Redesigning a nanobody against a SnoaL-like protein

The target is a SnoaL-like domain-containing protein from Mycobacteriaceae.

Target sequence: MSSVADTVRRYVQLLGSGSADELTALFTHDATVEDPVGSGVRRGHDAIRELYRRIEKQDRAVELLSLHVNGAEAAFLARLTVITDGARISIDGIDVMAFDEHARITSMRAFWSPPG

Starting nanobody, numbered sequentially along the chain: QVQLVESGGGVVQTGDSLMLSCTVSGHNISDHSMGWFRQTPRKQREFVAAIWSLFDAKIYGNSVKGRFTVSRDNAKNMVYLRMNSLKPEDTAVYFCAVRESKGRNLDNPDKYDYWGQGTQVTVSS

Predicted starting complex, target first:
Amino acid sequence: MSSVADTVRRYVQLLGSGSADELTALFTHDATVEDPVGSGVRRGHDAIRELYRRIEKQDRAVELLSLHVNGAEAAFLARLTVITDGARISIDGIDVMAFDEHARITSMRAFWSPPG
Amino acid sequence: QVQLVESGGGVVQTGDSLMLSCTVSGHNISDHSMGWFRQTPRKQREFVAAIWSLFDAKIYGNSVKGRFTVSRDNAKNMVYLRMNSLKPEDTAVYFCAVRESKGRNLDNPDKYDYWGQGTQVTVSS
């Protein structure tokens, strides 16, 4: 059985190189994502998949910088680098996740500053 | 031939809500960052709100955060600005804009490539 830490590492791996479908499959069907916090809540697989479809199109890399797990919750710092239009865009985000008993993500709140 | 046409402006009273629409032709809005700006006679163009194409993340100017909501309908190729709890200082010509680049500085009007003609919003006391 996968641990919470294993799911976080899988999420980071898929964020860097996976498809929207693979990322969405890590979430429970009623899961919520707020990414970034303040941008509105996405509920359920259809809304969550829409977010990751934007990421899967990009030439990108992701690095897990730190991870902390307490029970069925985790907080981690990840660096997403996207190369677009010949420019490199880096976002360091702190993600807070909750999990069910099968280590599937039930909620995610991401903290980072959009550019501007 | 990118064209942006704002609509929904008008005269309202303090505390009212209003929704502006921006119809975009010549570009697919789902792939581009979109912004709303406003202009008063005595000030430079002020950033109101934006949607960053990369994450579909929504960004708001400090004076409107908590009161305004930006959104889009990709099927209709339209962008919206819902304005709640309007104040007289929200009186301005409101412009929507689209940019080609996916980069930073979504609050900088110089980064936007195409602009609408604007729609007037007047909030009376």
């Amino acid at each position: 059985m996968s641990s919470v830490a294993d799911t976080v590492r899988r999420y980071v791996q898929l964020l860097g190189s996976g498809s929207a479908d693979e990322l969405t499959a890590l979430f429970t069907h009623d899961a919520t994502v707020e990414d970034p916090v303040g941008s509105g809540v996405r509920r359920g697989h259809d809304a969550i998949r829409e977010l990751y479809r934007r990421i899967e199109k990009q030439d990108r890399a992701v690095e897990l910088l730190s991870l902390h797990v307490n029970g069925a919750e985790a907080a981690f710092l990840a660096r997403l680098t996207v190369i677009t239009d010949g420019a490199r865009i880096s976002i360091d985000g702190i993600d807070v996740m909750a999990f069910d008993e099968h280590a599937r993500i039930t909620s995610m709140r991401a903290f980072w500053s959009p550019p501007g | 031939q990118v064209q942006l046409v704002e609509s929904g402006g008008g005269v309202v009273q303090t505390g009212d809500s209003l929704m502006l629409s921006c119809t975009v032709s010549g570009h697919n809005i789902s792939d581009h960052s979109m912004g709303w700006f406003r202009q008063t006679p005595r000030k430079q163009r002020e950033f109101v709100a934006a949607i960053w194409s990369l994450f579909d993340a929504k960004i708001y100017g400090n004076s409107v955060k908590g009161r305004f909501t930006v959104s889009r309908d990709n099927a209709k190729n339209m962008v919206y600005l819902r304005m709640n709890s309007l104040k007289p200082e929200d009186t301005a010509v409101y412009f929507c804009a689209v940019r080609e680049s996916k980069g930073r500085n979504l609050d900088n009007p110089d980064k936007y490539d195409y602009w609408g003609q604007g729609t007037q919003v007047t909030v009376s006391s």

Every structure and every shift in binding described here comes from computation, with nothing measured.

The first variant is S30D, in CDR1, and computed binding goes up. The serine only grazes the target's R54, whereas the aspartate version makes a backbone hydrogen bond with it. A negative charge near that arginine plausibly helps too. Elsewhere, the binder's K58 gains a hydrogen bond to the backbone of target S39. This variant becomes the baseline.

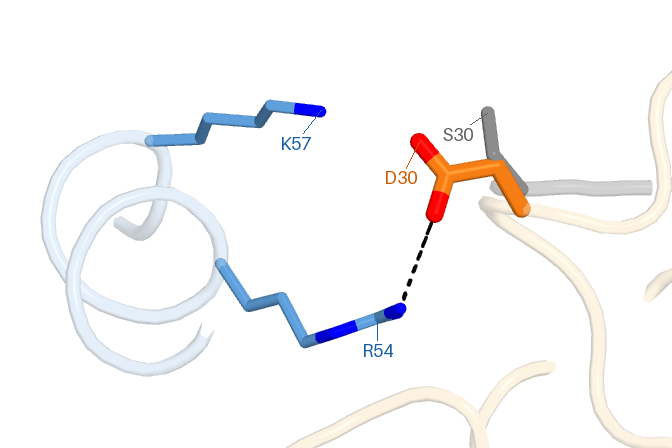
S30D beside target R54 and K57, with the old side chain in gray, the new one in orange and target residues in blue. Dashes in these pictures mark polar contacts in a single prediction; the text follows the consensus of the predictions, so the two can differ.

With D107T, in CDR3, computed binding holds steady. Threonine rests against target G116 just as aspartate does, so the charge seems to add little here. The binder's D31 loses its salt bridge to target K57 and the new K58 bond disappears, at no evident cost. The baseline keeps D107.

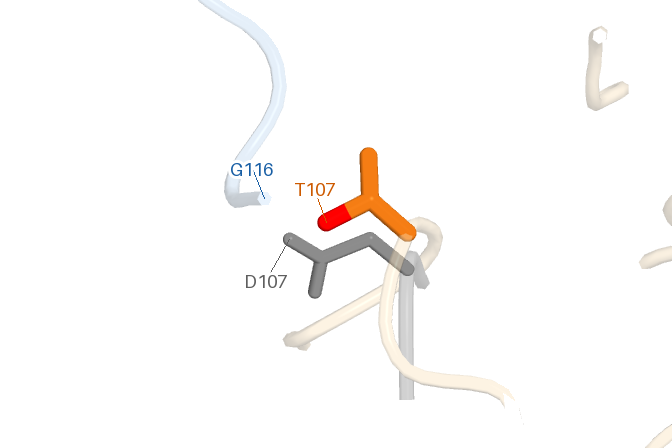
D107T and target G116.

R104I, also in CDR3, leaves computed binding about level. The arginine lies against target P115, and isoleucine keeps that contact while reaching I89. Binder G103 also picks up a backbone hydrogen bond to target D85. These additions bring no clear benefit, so the change is dropped.

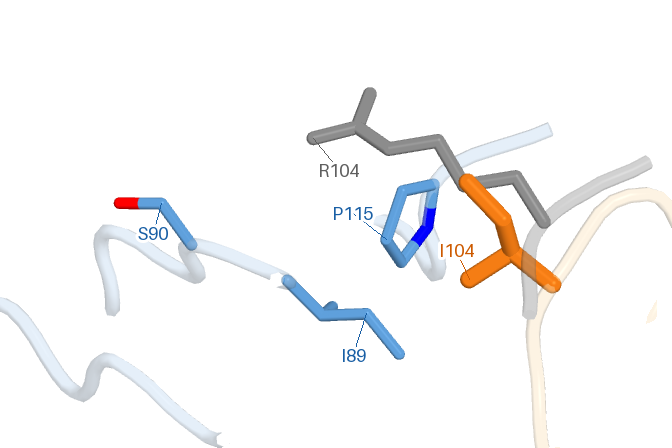
R104I with target I89, S90 and P115.

R104V makes no real difference to computed binding either. The smaller valine also touches target I89 and P115. Around it, binder L54 gains contact with target R54, while D30 loses its bond to that arginine and W52 slips off target P115. The baseline stays.

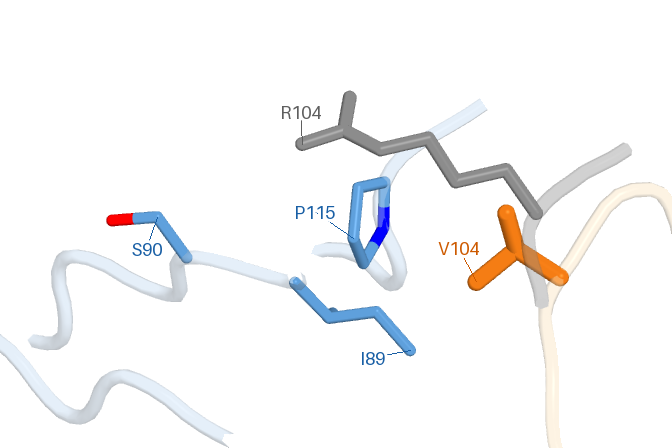
R104V with target I89, S90 and P115.

Next comes F55Y/I59L, in CDR2, and computed binding rises. The binder's F55 sits among target D35, L51, I55, L80, I91 and W112, a mostly hydrophobic pocket with an acid alongside. Tyrosine keeps these neighbors except I91, and its hydroxyl may suit D35. Leucine at 59 meets target P114 as isoleucine does. The hydrogen bonds from binder D30 and K58 are lost, so the contacts don't readily explain the gain. Neither change can be credited alone, and both enter the baseline.

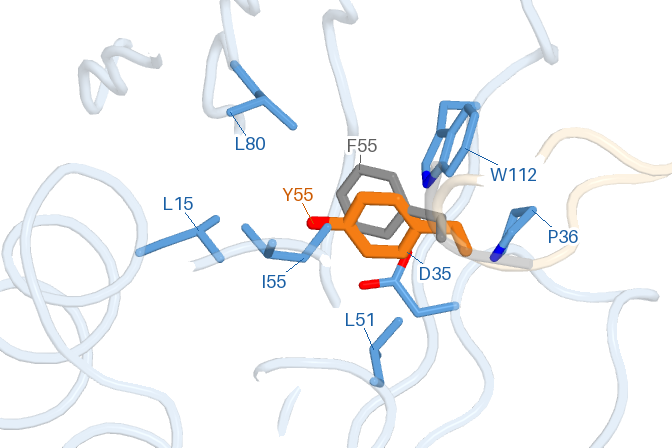
F55Y among target L15, D35, P36, L51, I55, L80 and W112.

After R104W, computed binding is essentially unchanged. Tryptophan spreads across target I89, P114 and P115, but binder W52 loses P115 and L59 loses P114. The large ring may simply take over surface that other residues already cover. Arginine stays, with none of the hydrophobic replacements offering an advantage.

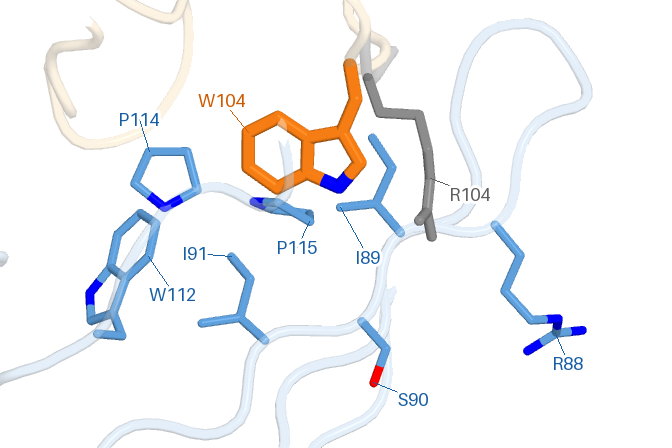
R104W with target R88, I89, S90, I91, W112, P114 and P115.

Computed binding goes down with N105T. This CDR3 asparagine brushes target P115 and G116, and threonine brushes only G116. Meanwhile, binder L59 shifts from target P114 to G116. Such light contacts explain little, though a branched side chain might alter the loop's shape. N105 is retained.

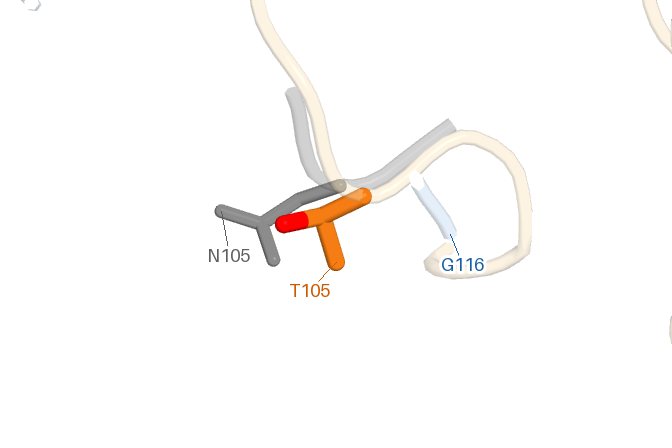
N105T and target G116.

K58Y, back in CDR2, raises computed binding. Where lysine only leans on target S39, tyrosine keeps the contact and adds a backbone hydrogen bond. Its flat ring may settle against this loop better than a flexible chain. Binder D30 now makes both a backbone hydrogen bond and a salt bridge with target R54, and W52 reaches P114, although D31 gives up its salt bridge to K57. Y58 joins the baseline.

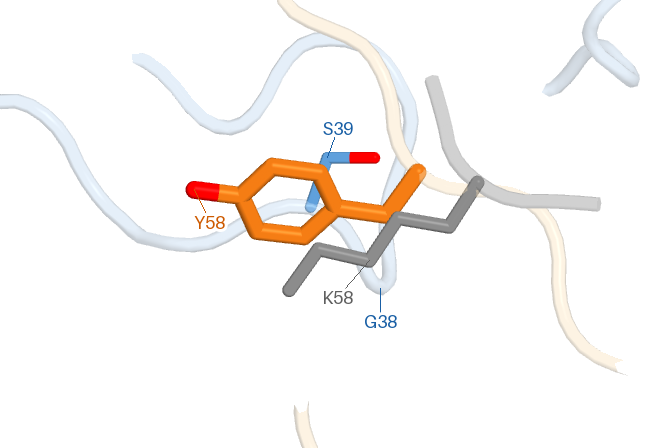
K58Y beside target G38 and S39.

D30Y/L106N sends computed binding sharply down. In the baseline, D30 pairs with target R54, while L106 in CDR3 lies against target P115 and bonds to it backbone to backbone. The variant has no reliable placement on the target, so its contacts can't be read. Losing the charge pair, the hydrophobic contact or both could be responsible. Both changes are discarded.

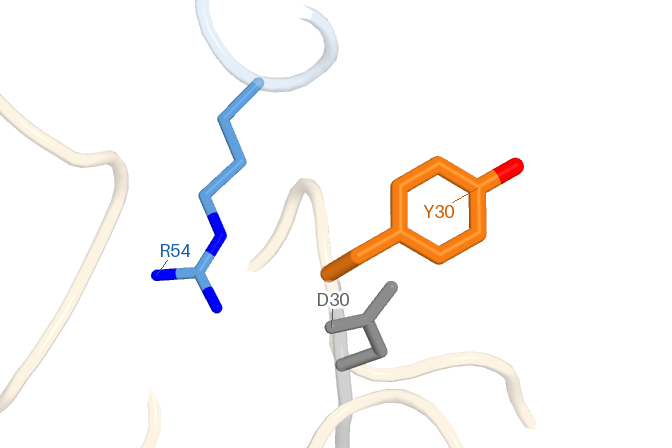
D30Y and target R54.

For L54F/Y55A, computed binding falls steeply. The baseline's L54 touches target Q58 and V82, and its Y55 fills the pocket and at this stage hydrogen bonds to target D35. Alanine would leave much of that space empty, and phenylalanine could crowd the neighboring site. These remain guesses, since the modelled arrangement is too uncertain to interpret. The baseline stands.

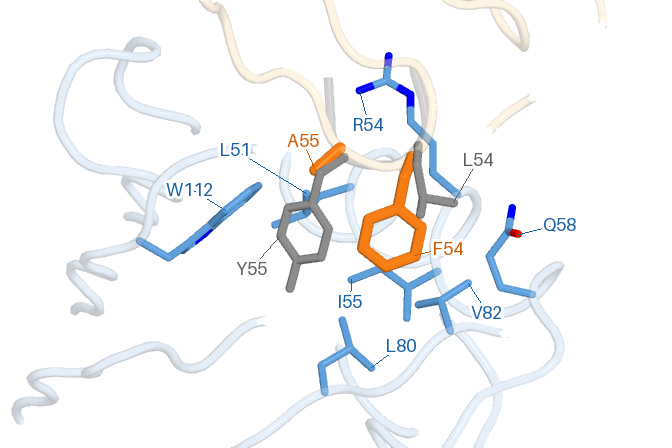
L54F/Y55A with target L51, R54, I55, Q58, L80, V82 and W112.

W52Y/L54I also brings a large drop in computed binding. The CDR2 tryptophan spans a broad nonpolar patch of target I89, I91, W112, P114 and P115. Tyrosine offers a smaller ring, and isoleucine at 54 branches closer to the backbone than leucine. Either could spoil the fit, but no trustworthy complex emerges to show how, and neither is kept.

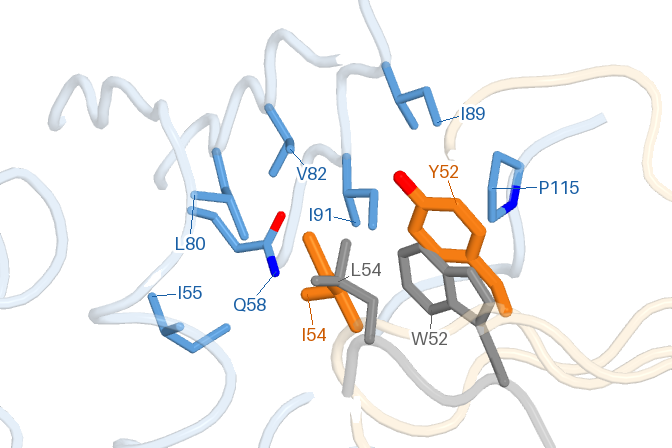
W52Y/L54I with target I55, Q58, L80, V82, I89, I91 and P115.

With Y55L/D56N, computed binding goes down a long way. Leucine reaches target L80 and W112 but loses D35, L51 and I55, along with the tyrosine's hydrogen bond. Asparagine at 56 still touches target R54 but cannot make the aspartate's salt bridges to R42 and R54. Binder Y58 also loses its bond to S39, and L106 leaves P115. An underfilled pocket and a missing charge are both plausible causes. The pair is set aside.

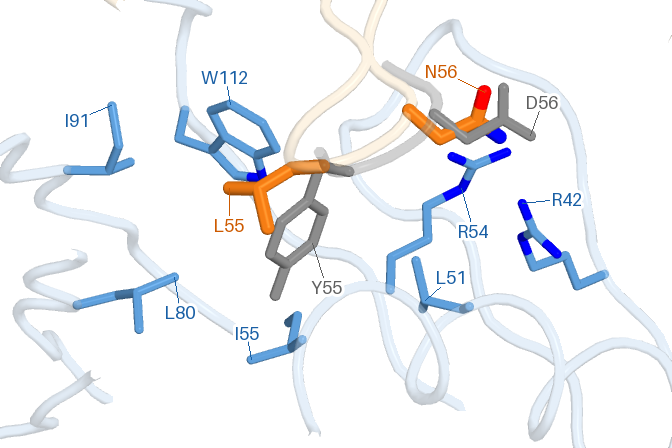
Y55L/D56N with target R42, L51, R54, I55, L80, I91 and W112.

S53A/D107S, spanning CDR2 and CDR3, lifts computed binding. Alanine preserves the backbone hydrogen bond with target R54, so the hydroxyl at 53 looks dispensable. At 107, serine turns a simple contact with target G116 into a hydrogen bond to its backbone, and binder L106 gains a backbone bond to G116 as well. A small neutral residue may let CDR3 settle against the end of the target chain, though the two changes aren't tested separately. Both are carried forward.

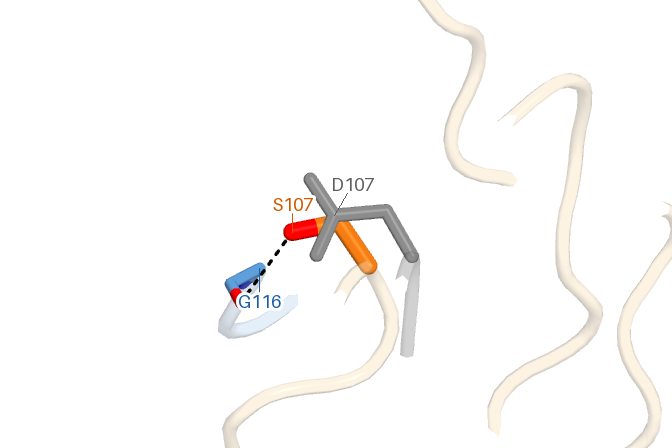
D107S and target G116.

L59I/S107D restores two starting residues, and computed binding drops heavily. Isoleucine still meets target P114, but aspartate loses the hydrogen bond to G116. Binder W52, A57 and Y58 lose their respective links to target P114, P36 and S39, while L54 gains contact with I89 and R104 bonds to the S90 backbone. This suggests a wider shift in fit, which can't be assigned to either change. L59 and S107 remain.

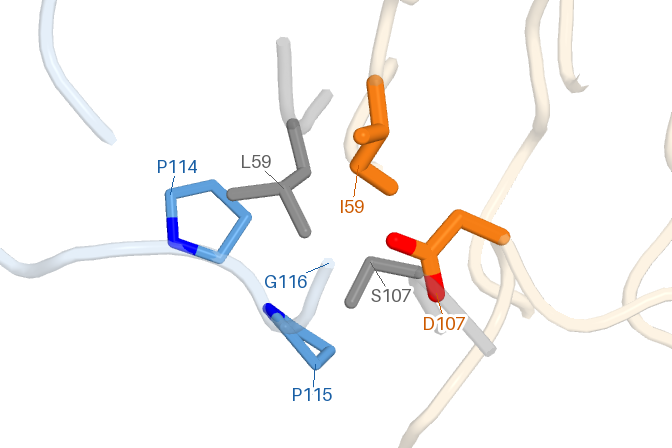
L59I/S107D with target P114, P115 and G116.

S107H alone cuts computed binding severely. Histidine keeps the hydrogen bond to target G116 and adds contact with it. Next door, however, binder L106 loses its hold on target P114 and P115, including the backbone bond to P115. The bulkier ring probably displaces its neighbor, so the baseline keeps serine.

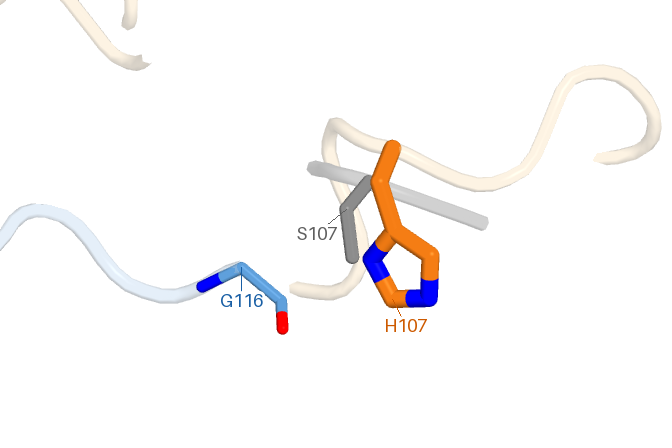
S107H and target G116.

Computed binding plunges with Y55D/G103A. The baseline tyrosine contacts target D35, L51, I55 and W112, while G103 in CDR3 skims T84, D85, I89 and P115. The variant can't be positioned with any certainty. Aspartate would put a charge in a greasy pocket beside another acid, and alanine could restrict the loop or crowd the target. Neither change is adopted.

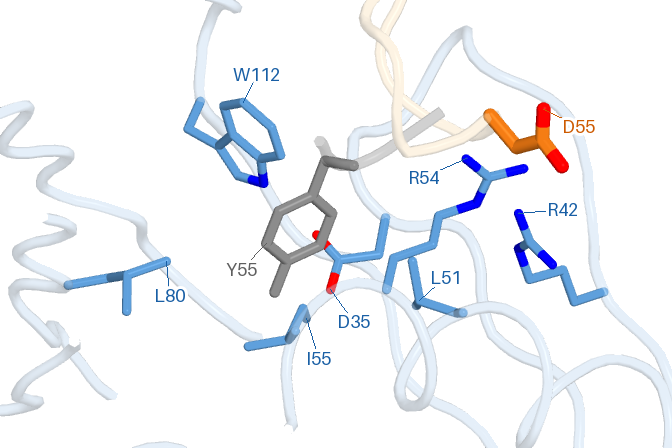
Y55D, laid onto the earlier design's pose, with target D35, R42, L51, R54, I55, L80 and W112.

D30S/Y55F returns another two positions to their starting residues, and computed binding is far lower. Serine keeps the backbone bond to target R54 but not the salt bridge. Phenylalanine retains target I55 and W112, and trades D35 and L51 for L80 and I91. The result fits the earlier gain from S30D, but the share due to position 55 is unknown. The baseline is unchanged.

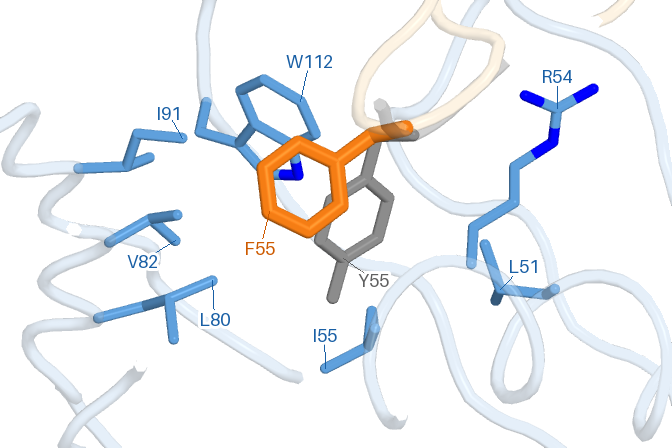
Y55F among target L51, R54, I55, L80, V82, I91 and W112.

L54F on its own lowers computed binding greatly. Phenylalanine keeps target Q58 and V82 and adds T84, and binder A57 gains P114. But binder W52 loses target I89, D56 loses its close fit against R54, and Y58 loses its bond to S39. The larger ring seems to push the rest of CDR2 out of place. Leucine stays, and this change could by itself account for the drop with L54F/Y55A.

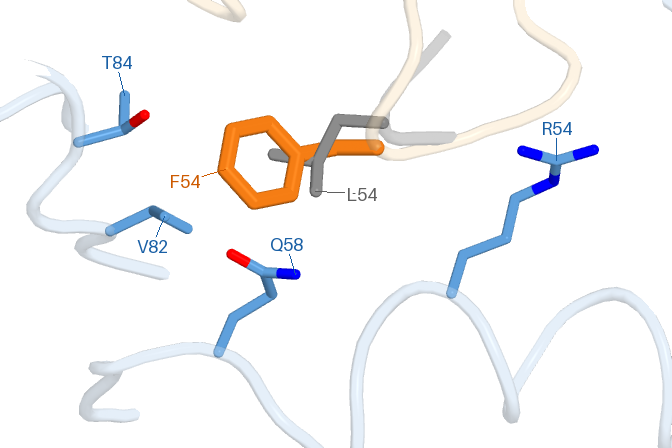
L54F with target R54, Q58, V82 and T84.

The best design overall is S30D/S53A/F55Y/K58Y/I59L/D107S. Its computed binding is far above that of the starting nanobody, and its modelled interface is moderately confident.

Final sequence: QVQLVESGGGVVQTGDSLMLSCTVSGHNIDDHSMGWFRQTPRKQREFVAAIWALYDAYLYGNSVKGRFTVSRDNAKNMVYLRMNSLKPEDTAVYFCAVRESKGRNLSNPDKYDYWGQGTQVTVSS

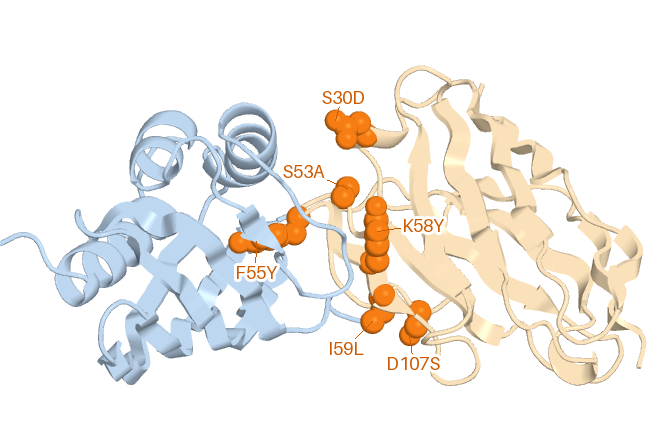
The final complex, with the target in pale blue, the binder in pale orange and the side chains that differ from the start as orange spheres.

The predictions favor a binder whose CDR2 carries the interface. That means a broad tryptophan at 52 over target I89, I91 and W112, leucine at 54 against Q58 and V82, and tyrosine at 55 in the pocket by D35, L51 and I55. Around this core they favor aspartate at 30 for target R54, aspartate at 56 for R42, tyrosine at 58 against S39, and leucine at 59 against P114. In CDR3, the preferred arrangement has N105, L106 and a small serine at 107 bonding to the backbone of target P115 and G116, while position 104 tolerates varied side chains.

The clearest things to avoid are an aromatic ring at 54, histidine at 107 and threonine at 105. Shrinking 52 or 55, putting a charge at 55, neutralizing 56 and making 106 polar also look unfavorable, though that evidence comes only from paired changes. On this target, an added contact is not predicted to help when it costs neighboring residues their fit.